Q: The target is the DUF4142 domain-containing protein from Mucilaginibacter: MHAMIDGDGLAFLRKAAESGIAEVEASNIAKSTSKNPRVVKFATMLAEQQANMSEDLKALQTRNMVSGNDTISLEKQQAIADLAKNTGVDFDRAYINMVVKDHEEAVKLFSSGADAKISSVKKFAKKYLPEIKSHLDTAKQISASLK

The starting design is a 70-residue minibinder: PPLSAETVLRILFILTQIALAILEYMKKNGIKDKKAIRAVKRLIKILDEISDIYEERYKEEQREKKRRNQ

Folding the sequences together gives this model.
């Protein structure tokens, strides 16, 4: 059964957009900072995949007459600033740990969205959830290799 | 002049909200006309399918705008 956009659907769209912005910012820092080819390749892939999801997300927001918001929380802003203070292997560890935590949160968010009442939100979440899980698995593998 | 995909999506959104409201009204008021209920559900499905098409066109239009603003 299709449903009107509601508070849960609006919250999903805004949280997904915020998560995407934060991920792109962190990944761009990693691409310019890390000397580890595996980390750089992973960050590049995350940024490219997020651009695709952002395009779909903007269209989904427009379809549901929800305005976009380009801001991220002060907590996420501070986490990105703290990340940027690191160099060398310390940076790689901090970045990958951030990616693991952010993707664990994204799996929870998109799992909830995959059960949404709103058909267009459900379809979007179902489309991207497997990719988010795959990225989480890769991030955990890289994290283990950095120990 | 042809309507933008964004404008069409907004029209489709409004039509979908109306169809959903009709279905909700029928449910709350105990209307049991199975043919009418199926027709409204089919309309909602069609509107969703058309919205899927215009969502793709919207993305293409945004890519074109991005190219022109380079």
């Amino acid at each position: 059964m299709h449903a009107m956009i509601d508070g849960d659907g609006l919250a999903f769209l805004r949280k997904a957009a915020e998560s995407g912005i934060a991920e792109v910012e962190a990944s761009n820092i990693a691409k310019s900072t890390s000397k580890n080819p595996r980390v750089v390749k992973f960050a590049t892939m995350l940024a490219e995949q997020q651009a695709n999801m952002s395009e779909d997300l903007k269209a989904l927001q427009t379809r549901n007459m929800v305005s976009g918001n380009d801001t991220i929380s002060l907590e996420k802003q501070q986490a990105i600033a703290d990340l940027a203070k690191n160099t060398g292997v310390d940076f790689d560890r901090a970045y990958i740990n951030m990616v693991v935590k952010d993707h664990e949160e994204a799996v929870k968010l998109f799992s909830s969205g995959a059960d949404a009442k709103i058909s267009s939100v459900k379809k979007f979440a179902k489309k991207y959830l497997p990719e988010i899980k795959s990225h989480l698995d890769t991030a955990k593998q890289i994290s283990a290799s950095l120990k | 002049p042809p309507l933008s995909a964004e404008t069409v999506l907004r029209i489709l959104f409004i039509l979908t909200q109306i169809a959903l409201a009709i279905l909700e009204y029928m449910k709350k008021n105990g209307i049991k006309d199975k043919k009418a209920i199926r027709a409204v559900k089919r309309l909602i499905k069609i509107l969703d399918e058309i919205s899927d098409i215009y969502e793709e066109r919207y993305k293409e239009e945004q890519r074109e705008k991005k190219r022109r603003n380079q």

Where do they meet?

A: The binder's first helix lies against the target's N-terminal loop and the stretch from Thr62 to Met65. Its second follows the target helix from Glu55 to Arg63 and reaches target Lys123. All structures and binding effects here are computed, not measured.

Q: What does Asp48Asn/Tyr58Val/Arg63Glu do to the binder?

A: Predicted affinity decreases sharply, and no reliable pose remains. Asn48 lacks the charge that paired Asp48 with target Arg63, and Val58 cannot repeat Tyr58's hydrogen bond to target Thr62. Binder position 63 also turns negative, like its former partner, target Glu55. Any of these could contribute.

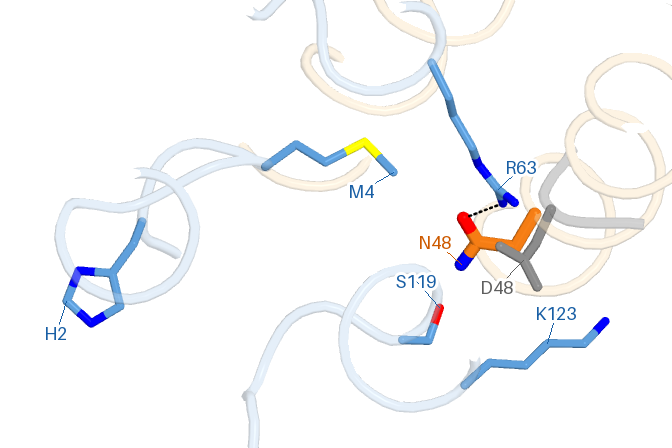
Asp48Asn near target His2, Arg63 and Lys123, with the old side chain gray, the new one orange and target residues blue. Here and below, any dashes link polar atoms that lie close in one sampled model; only those that persist from model to model count as bonds in the text.

Q: And Glu24Asp/Met26Phe/Val40Thr?

A: This variant is predicted to be neutral. None of these positions keeps contact with the target before or after, so the starting design remains the reference, the best so far.

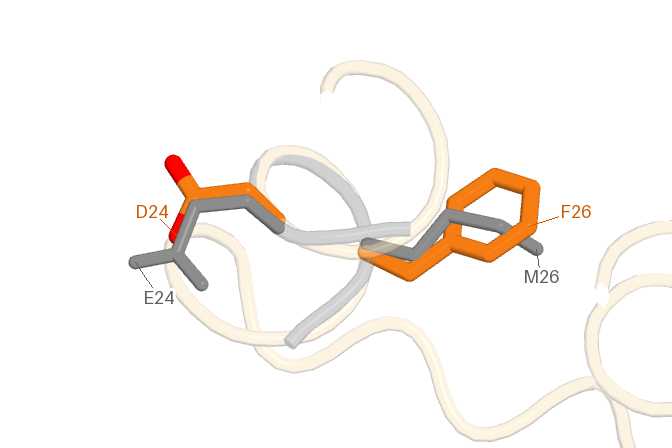
Glu24Asp and Met26Phe, with the old binder overlaid on the new pose and no target residue close enough to draw.

Q: What about Phe13Leu/Leu20Val/Ser51Asn/Lys59Pro?

A: Computed binding goes far down, leaving the pose uncertain. Phe13 rested on target Asn64 and Met65, and Leu20 on target His2 to Met4; both shrink. Asn51 adds bulk beside target Arg63. Pro59 forfeits a salt bridge to target Asp56 and may distort the second helix.

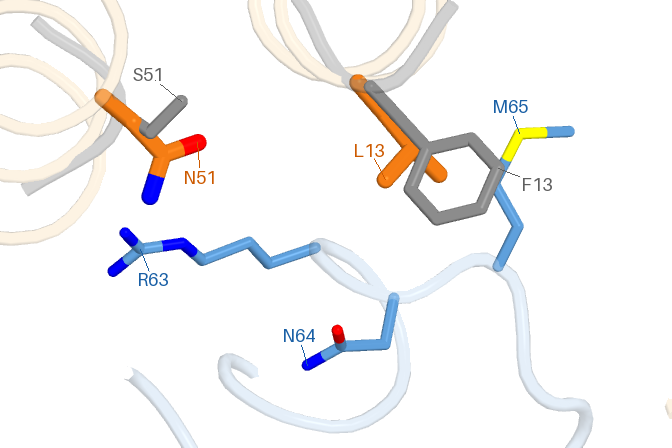
Phe13Leu and Ser51Asn, overlaid on the earlier pose, by target Arg63, Asn64 and Met65.

Q: How does Arg10Glu/Leu20Gln/Asp48Ser/Lys59Met fare?

A: It is a much poorer predicted binder, with no dependable placement. Ser48 and Met59 cannot form the salt bridges to target Arg63 and Asp56. The charge beside target Met65 is also reversed, and polar Gln20 replaces a hydrophobic contact with the target's N-terminal loop.

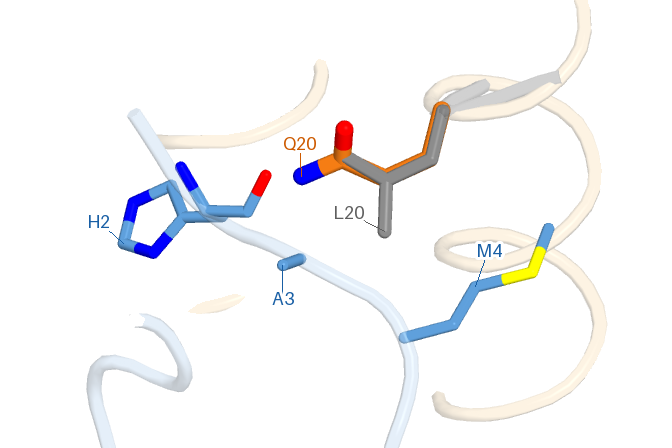
Leu20Gln, overlaid on the earlier pose, by target His2, Ala3 and Met4.

Q: What happens with Leu9Ser/Phe13Ile/Glu55Asp?

A: These mutations are predicted to weaken binding greatly, and the pose is unresolved. Leu9 and Phe13 covered target Arg63 to Met65, and their replacements offer less nonpolar surface. Binder Asp55 stays acidic but may be too short to reach target Arg63.

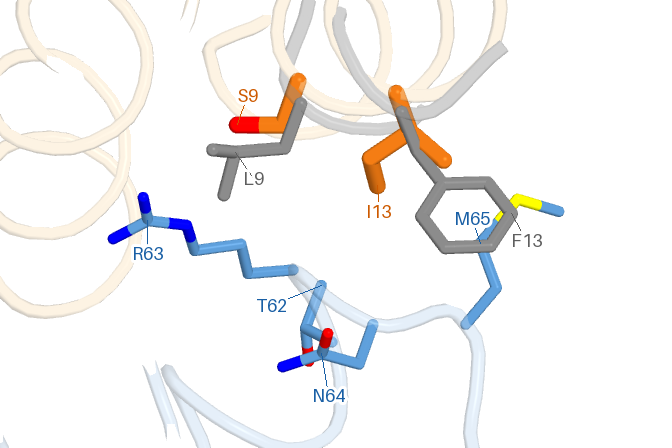
Phe13Ile and Leu9Ser, overlaid on the earlier pose, along target Thr62 to Met65.

Q: And Phe13Tyr/Gln17Ala/Glu55Asp/Arg63Gln?

A: The set is predicted to be strongly deleterious, without a trustworthy pose. Position 13 stays aromatic, but Ala17 has less reach toward target Met4. Shortening binder Glu55 and neutralizing binder Arg63 plausibly undermine their salt bridges to target Arg63 and Glu55, respectively.

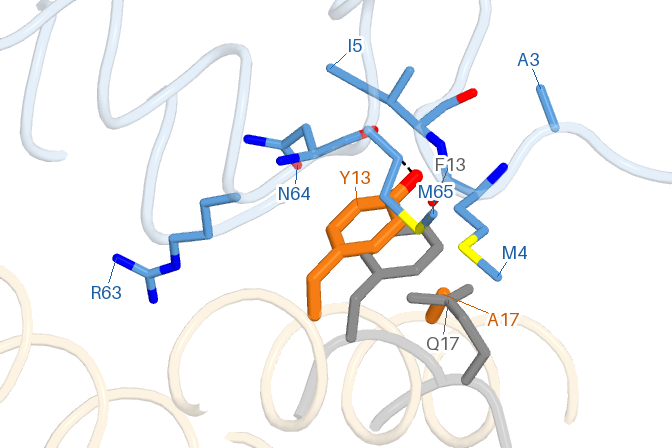
Phe13Tyr and Gln17Ala near target Met4, Asn64 and Met65.

Q: What comes of Arg10Ala/Leu20Tyr/Ala39Ser/Arg57Gln?

A: Predicted affinity increases, and this becomes the reference. Leu20 touched target His2 to Met4, whereas the broader Tyr20 lies over Met1 to Ala3. Ala10 still meets target Met65, so the long arginine seems unnecessary, and binder Tyr58 gains contact with target Lys58. Positions 39 and 57 stay off the interface. The ring may help, but its effect is not isolated.

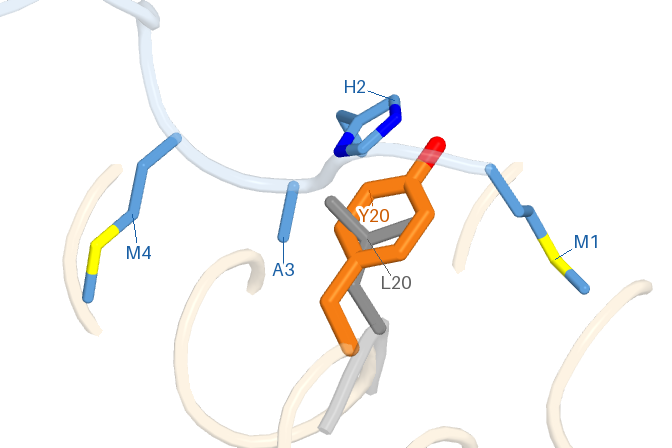
Leu20Tyr beside target Met1 to Met4.

Q: From there, what does Leu9Glu/Lys41Arg/Ser51Gln/Gln62Tyr do?

A: Computed binding drops steeply, and the binder cannot be placed with confidence. Leu9 and Ser51 both sat against target Arg63, which Glu9 would cover less well and Gln51 might crowd. Lys41 touched target Met1, while Gln62 only grazed target Lys58.

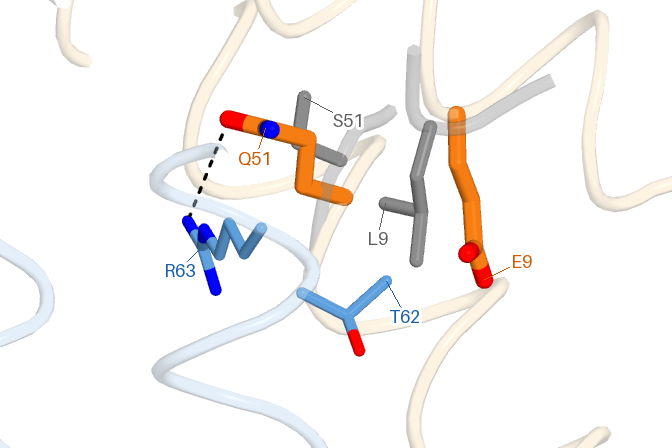
Leu9Glu and Ser51Gln near target Thr62 and Arg63.

Q: And Ala21Gly/Leu43Ile/Gln62Glu?

A: Predicted affinity is essentially unchanged, so the reference stays. Glu62 turns a glancing contact with target Lys58 into a salt bridge, and Gly21 brushes target Met1, but binder Glu6 leaves target Thr62. Ile43 makes no contact. Exposed salt bridges often add little, because water competes for both charges.

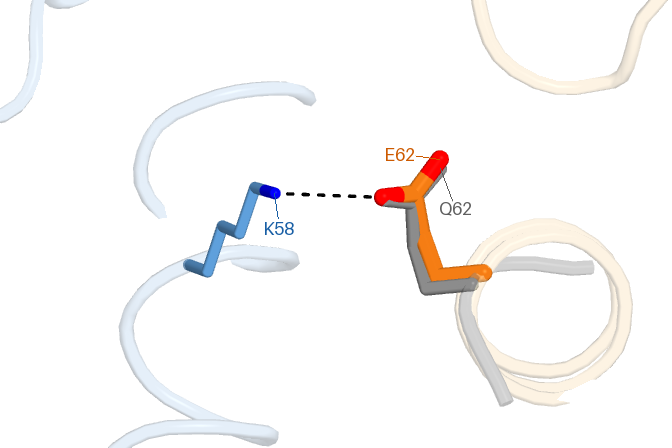
Gln62Glu beside target Lys58.

Q: What about Glu6Arg/Tyr20His/Lys59Ile/Gln62Asn?

A: This is a far poorer predicted binder. Ile59 still lies against the target helix but loses the salt bridge to Asp56, a cost that may outweigh removing a positive charge near target Lys127. His20 trades target Met1 to Ala3 for Met4, and Arg6 loosens the contact with target Thr62. Asn62 skims target Lys58 as Gln62 did.

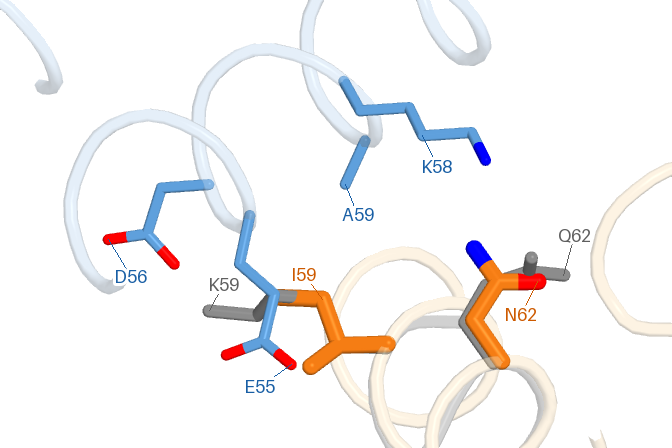
Lys59Ile and Gln62Asn by target Glu55, Asp56, Lys58 and Ala59.

Q: How does Asp48Asn/Asp52Ala/Glu55Lys/Arg63Thr turn out?

A: It is predicted to weaken binding severely, with no credible pose. Binder Asp48, Asp52 and Glu55 all paired with target Arg63, and the aspartates also with Lys123. That acidic cluster disappears, and Lys55 probably repels the arginine. Binder Thr63 also gives up the salt bridge to target Glu55.

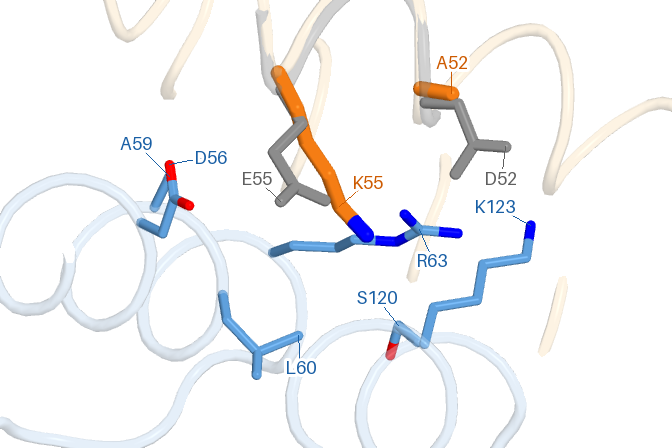
Glu55Lys and Asp52Ala, overlaid on the earlier pose, near target Ala59, Arg63 and Lys123.

Q: And Tyr20Lys/Ser51Ala/Ile53Val/Gln62Glu?

A: Computed binding holds about level, and the mutations are not kept. Lys20 loses the tyrosine's hold on the N-terminal loop, while Phe13 gains target Met4 and Glu62 pairs with target Lys58. Ala51 still touches target Arg63, and Val53 stays clear. The gains may offset the loss, or the ring may be dispensable.

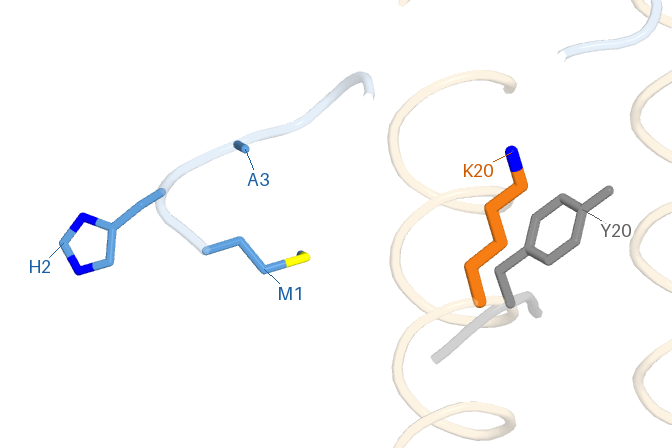
Tyr20Lys by target Met1, His2 and Ala3.

Q: What does Val8Ile/Thr16Lys/Leu43Ile do?

A: The combination is predicted to be neutral, leaving the reference in place. Thr16 hardly reached target Ala3; the longer Lys16 rests on target Met4 but brings positive charge near target Arg63. These effects may cancel. Positions 8 and 43 remain off the interface.

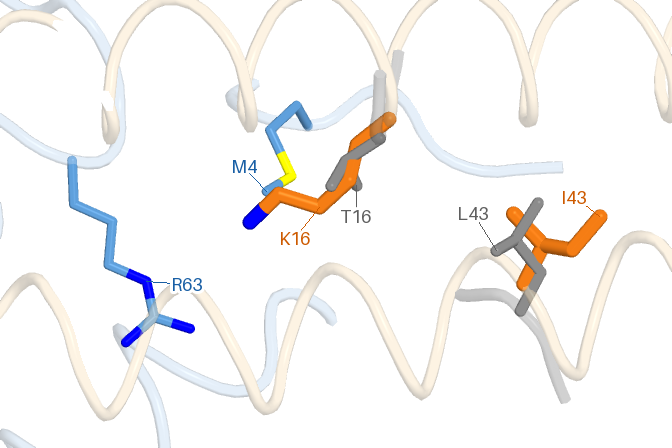
Thr16Lys and Leu43Ile, with target Met4 and Arg63.

Q: And Thr16Lys/Tyr54Trp/Gln62Glu?

A: Predicted affinity stays about the same, as does the reference. Lys16 approaches target Arg63, here without settling on Met4. Glu62 bridges to target Lys58, Ser51 loses contact with target Arg63, and Trp54 finds no partner.

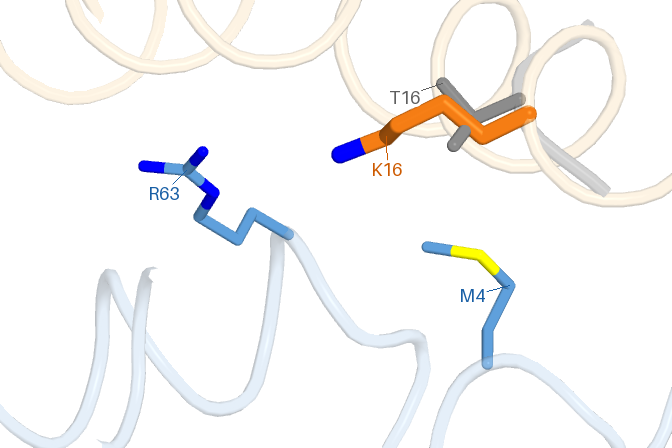
Thr16Lys near target Met4 and Arg63.

Q: What follows from Glu6Arg/Phe13Lys/Asp52Ser?

A: Computed binding falls a long way, and the pose becomes unreliable. Lysine replaces the ring on target Asn64 and Met65, Ser52 cannot form salt bridges with target Arg63 and Lys123, and Arg6 alters the contact with target Thr62. Each mutation makes the binder more positive, which probably suits this basic patch poorly.

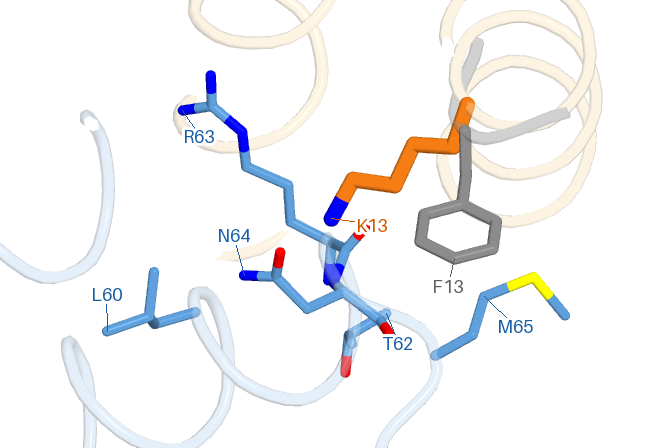
Phe13Lys, overlaid on the earlier pose, near target Arg63, Asn64 and Met65.

Q: What about Leu9Met/Asp48Ser/Asp52Gln/Tyr58Met?

A: Predicted affinity decreases greatly, with no well-defined pose. Both aspartates facing target Arg63 and Lys123 are lost, as are Tyr58's ring along the target helix and its hydrogen bond to Thr62. Met9, beside target Arg63, looks milder but cannot be judged separately.

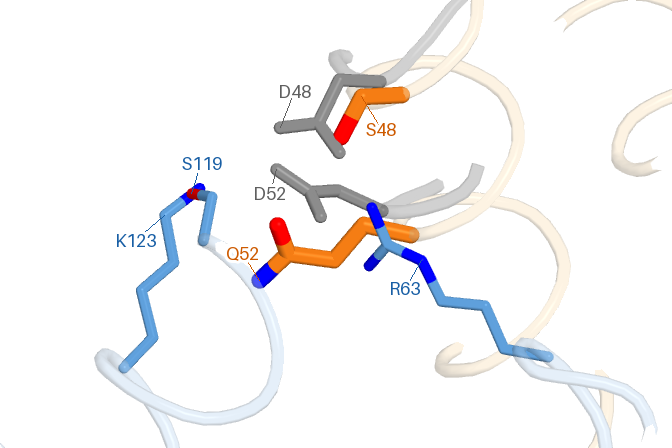
Asp48Ser and Asp52Gln, overlaid on the earlier pose, by target Arg63, Ser119 and Lys123.

Q: And Ser51Glu/Asp52Tyr/Arg63Tyr?

A: These are predicted to be highly deleterious, and the placement is uncertain. The tyrosines remove salt bridges from position 52 to target Arg63 and Lys123, and from position 63 to target Glu55. Glu51 supplies an acid beside target Arg63 but does not make up for this, perhaps because it fits poorly.

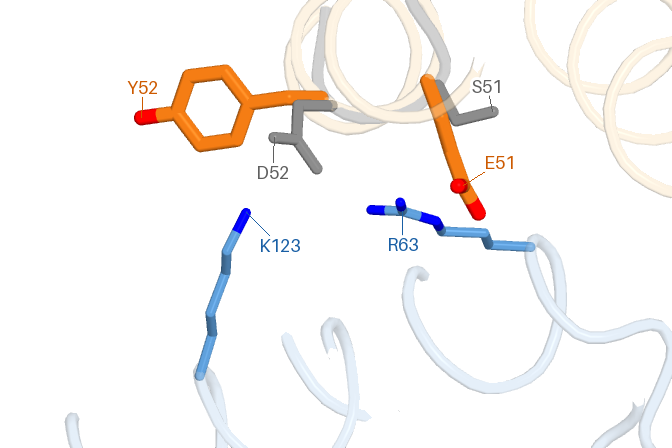
Asp52Tyr and Ser51Glu, overlaid on the earlier pose, by target Arg63 and Lys123.

Q: How does Phe13Tyr/Tyr20His/Lys41Arg/Glu55Ile fare?

A: Computed binding goes down substantially. Tyr13 keeps the phenylalanine's contacts, and His20 hydrogen-bonds to the backbone of target His2, but positions 20 and 41 both leave target Met1. Ile55 touches target Arg63 without a salt bridge. Binder Glu6, Leu9 and Tyr58 also lose contacts, suggesting a wider loosening.

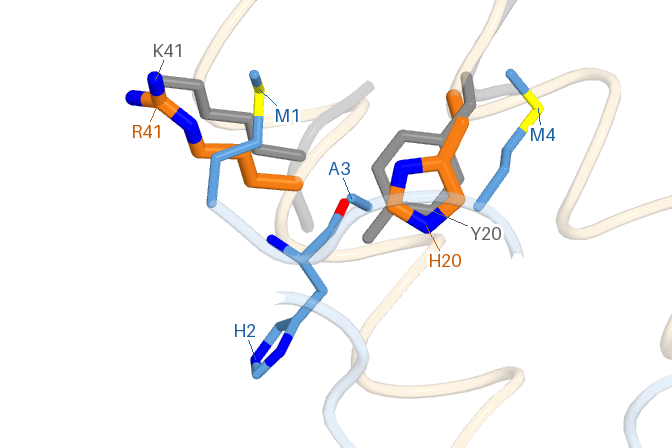
Tyr20His and Lys41Arg by target Met1 to Met4.

Q: What does Thr16Lys/Arg38Lys/Glu49Asp do?

A: It is predicted to strengthen binding and becomes the reference. Lys16 rests on target Met4, though still close to target Arg63. Binder Phe13 gains target Met4, Lys45 gains Met1 and Asp48 gains Ala3, while Tyr20 leaves Met1 and His2. Lys38 and Asp49 make no steady target contact. Since earlier variants with Lys16 are neutral, it cannot take sole credit, and the contacts do not fully explain the gain.

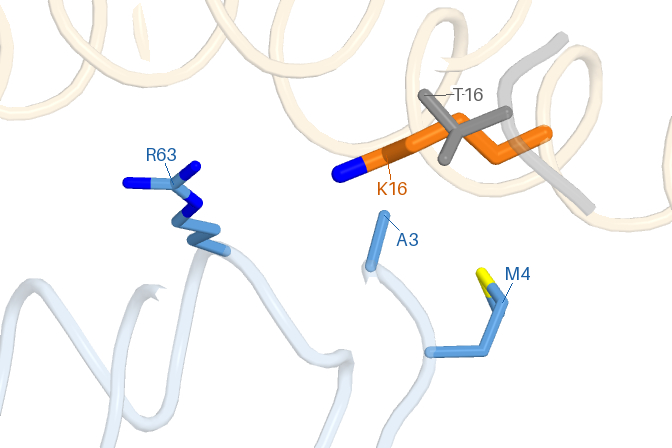
Thr16Lys beside target Ala3, Met4 and Arg63.

Q: Which design is best overall?

A: That last variant, which carries Arg10Ala/Thr16Lys/Leu20Tyr/Arg38Lys/Ala39Ser/Glu49Asp/Arg57Gln. It is a far better predicted binder than the start, with a confidently modelled interface. Its sequence is: PPLSAETVLAILFILKQIAYAILEYMKKNGIKDKKAIKSVKRLIKILDDISDIYEEQYKEEQREKKRRNQ

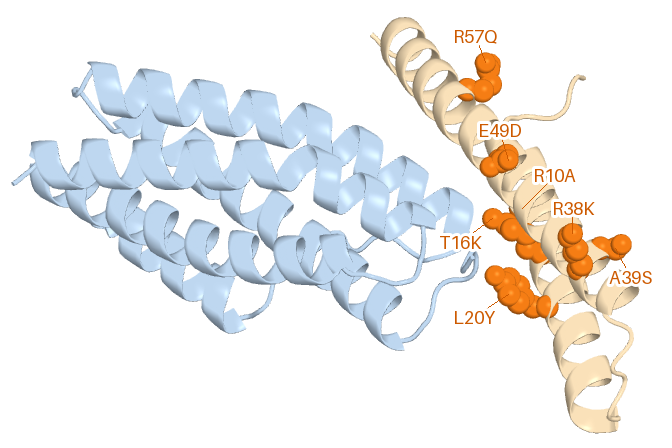
The final complex, with the target pale blue, the binder pale orange and side chains that differ from the start as orange spheres.

Q: What does this target want from a binder?

A: The predictions favor acids at binder positions 48, 52 and 55 around target Arg63, with Asp52 also reaching Lys123. They favor binder Lys59 and Arg63 opposite target Asp56 and Glu55, and Tyr58 for its ring and hydrogen bond to target Thr62. On the first helix, hydrophobic Leu9 and Phe13 cover target Arg63 to Met65, and alanine suffices at position 10. Lys16, Gln17 and Tyr20 meet the target's N-terminal loop, although position 20 can also hold lysine.

Because the mutations come in groups, each preference is an inference. The predictions argue against removing the paired charges, shrinking or charging positions 9 and 13, enlarging position 51, or putting proline in the second helix.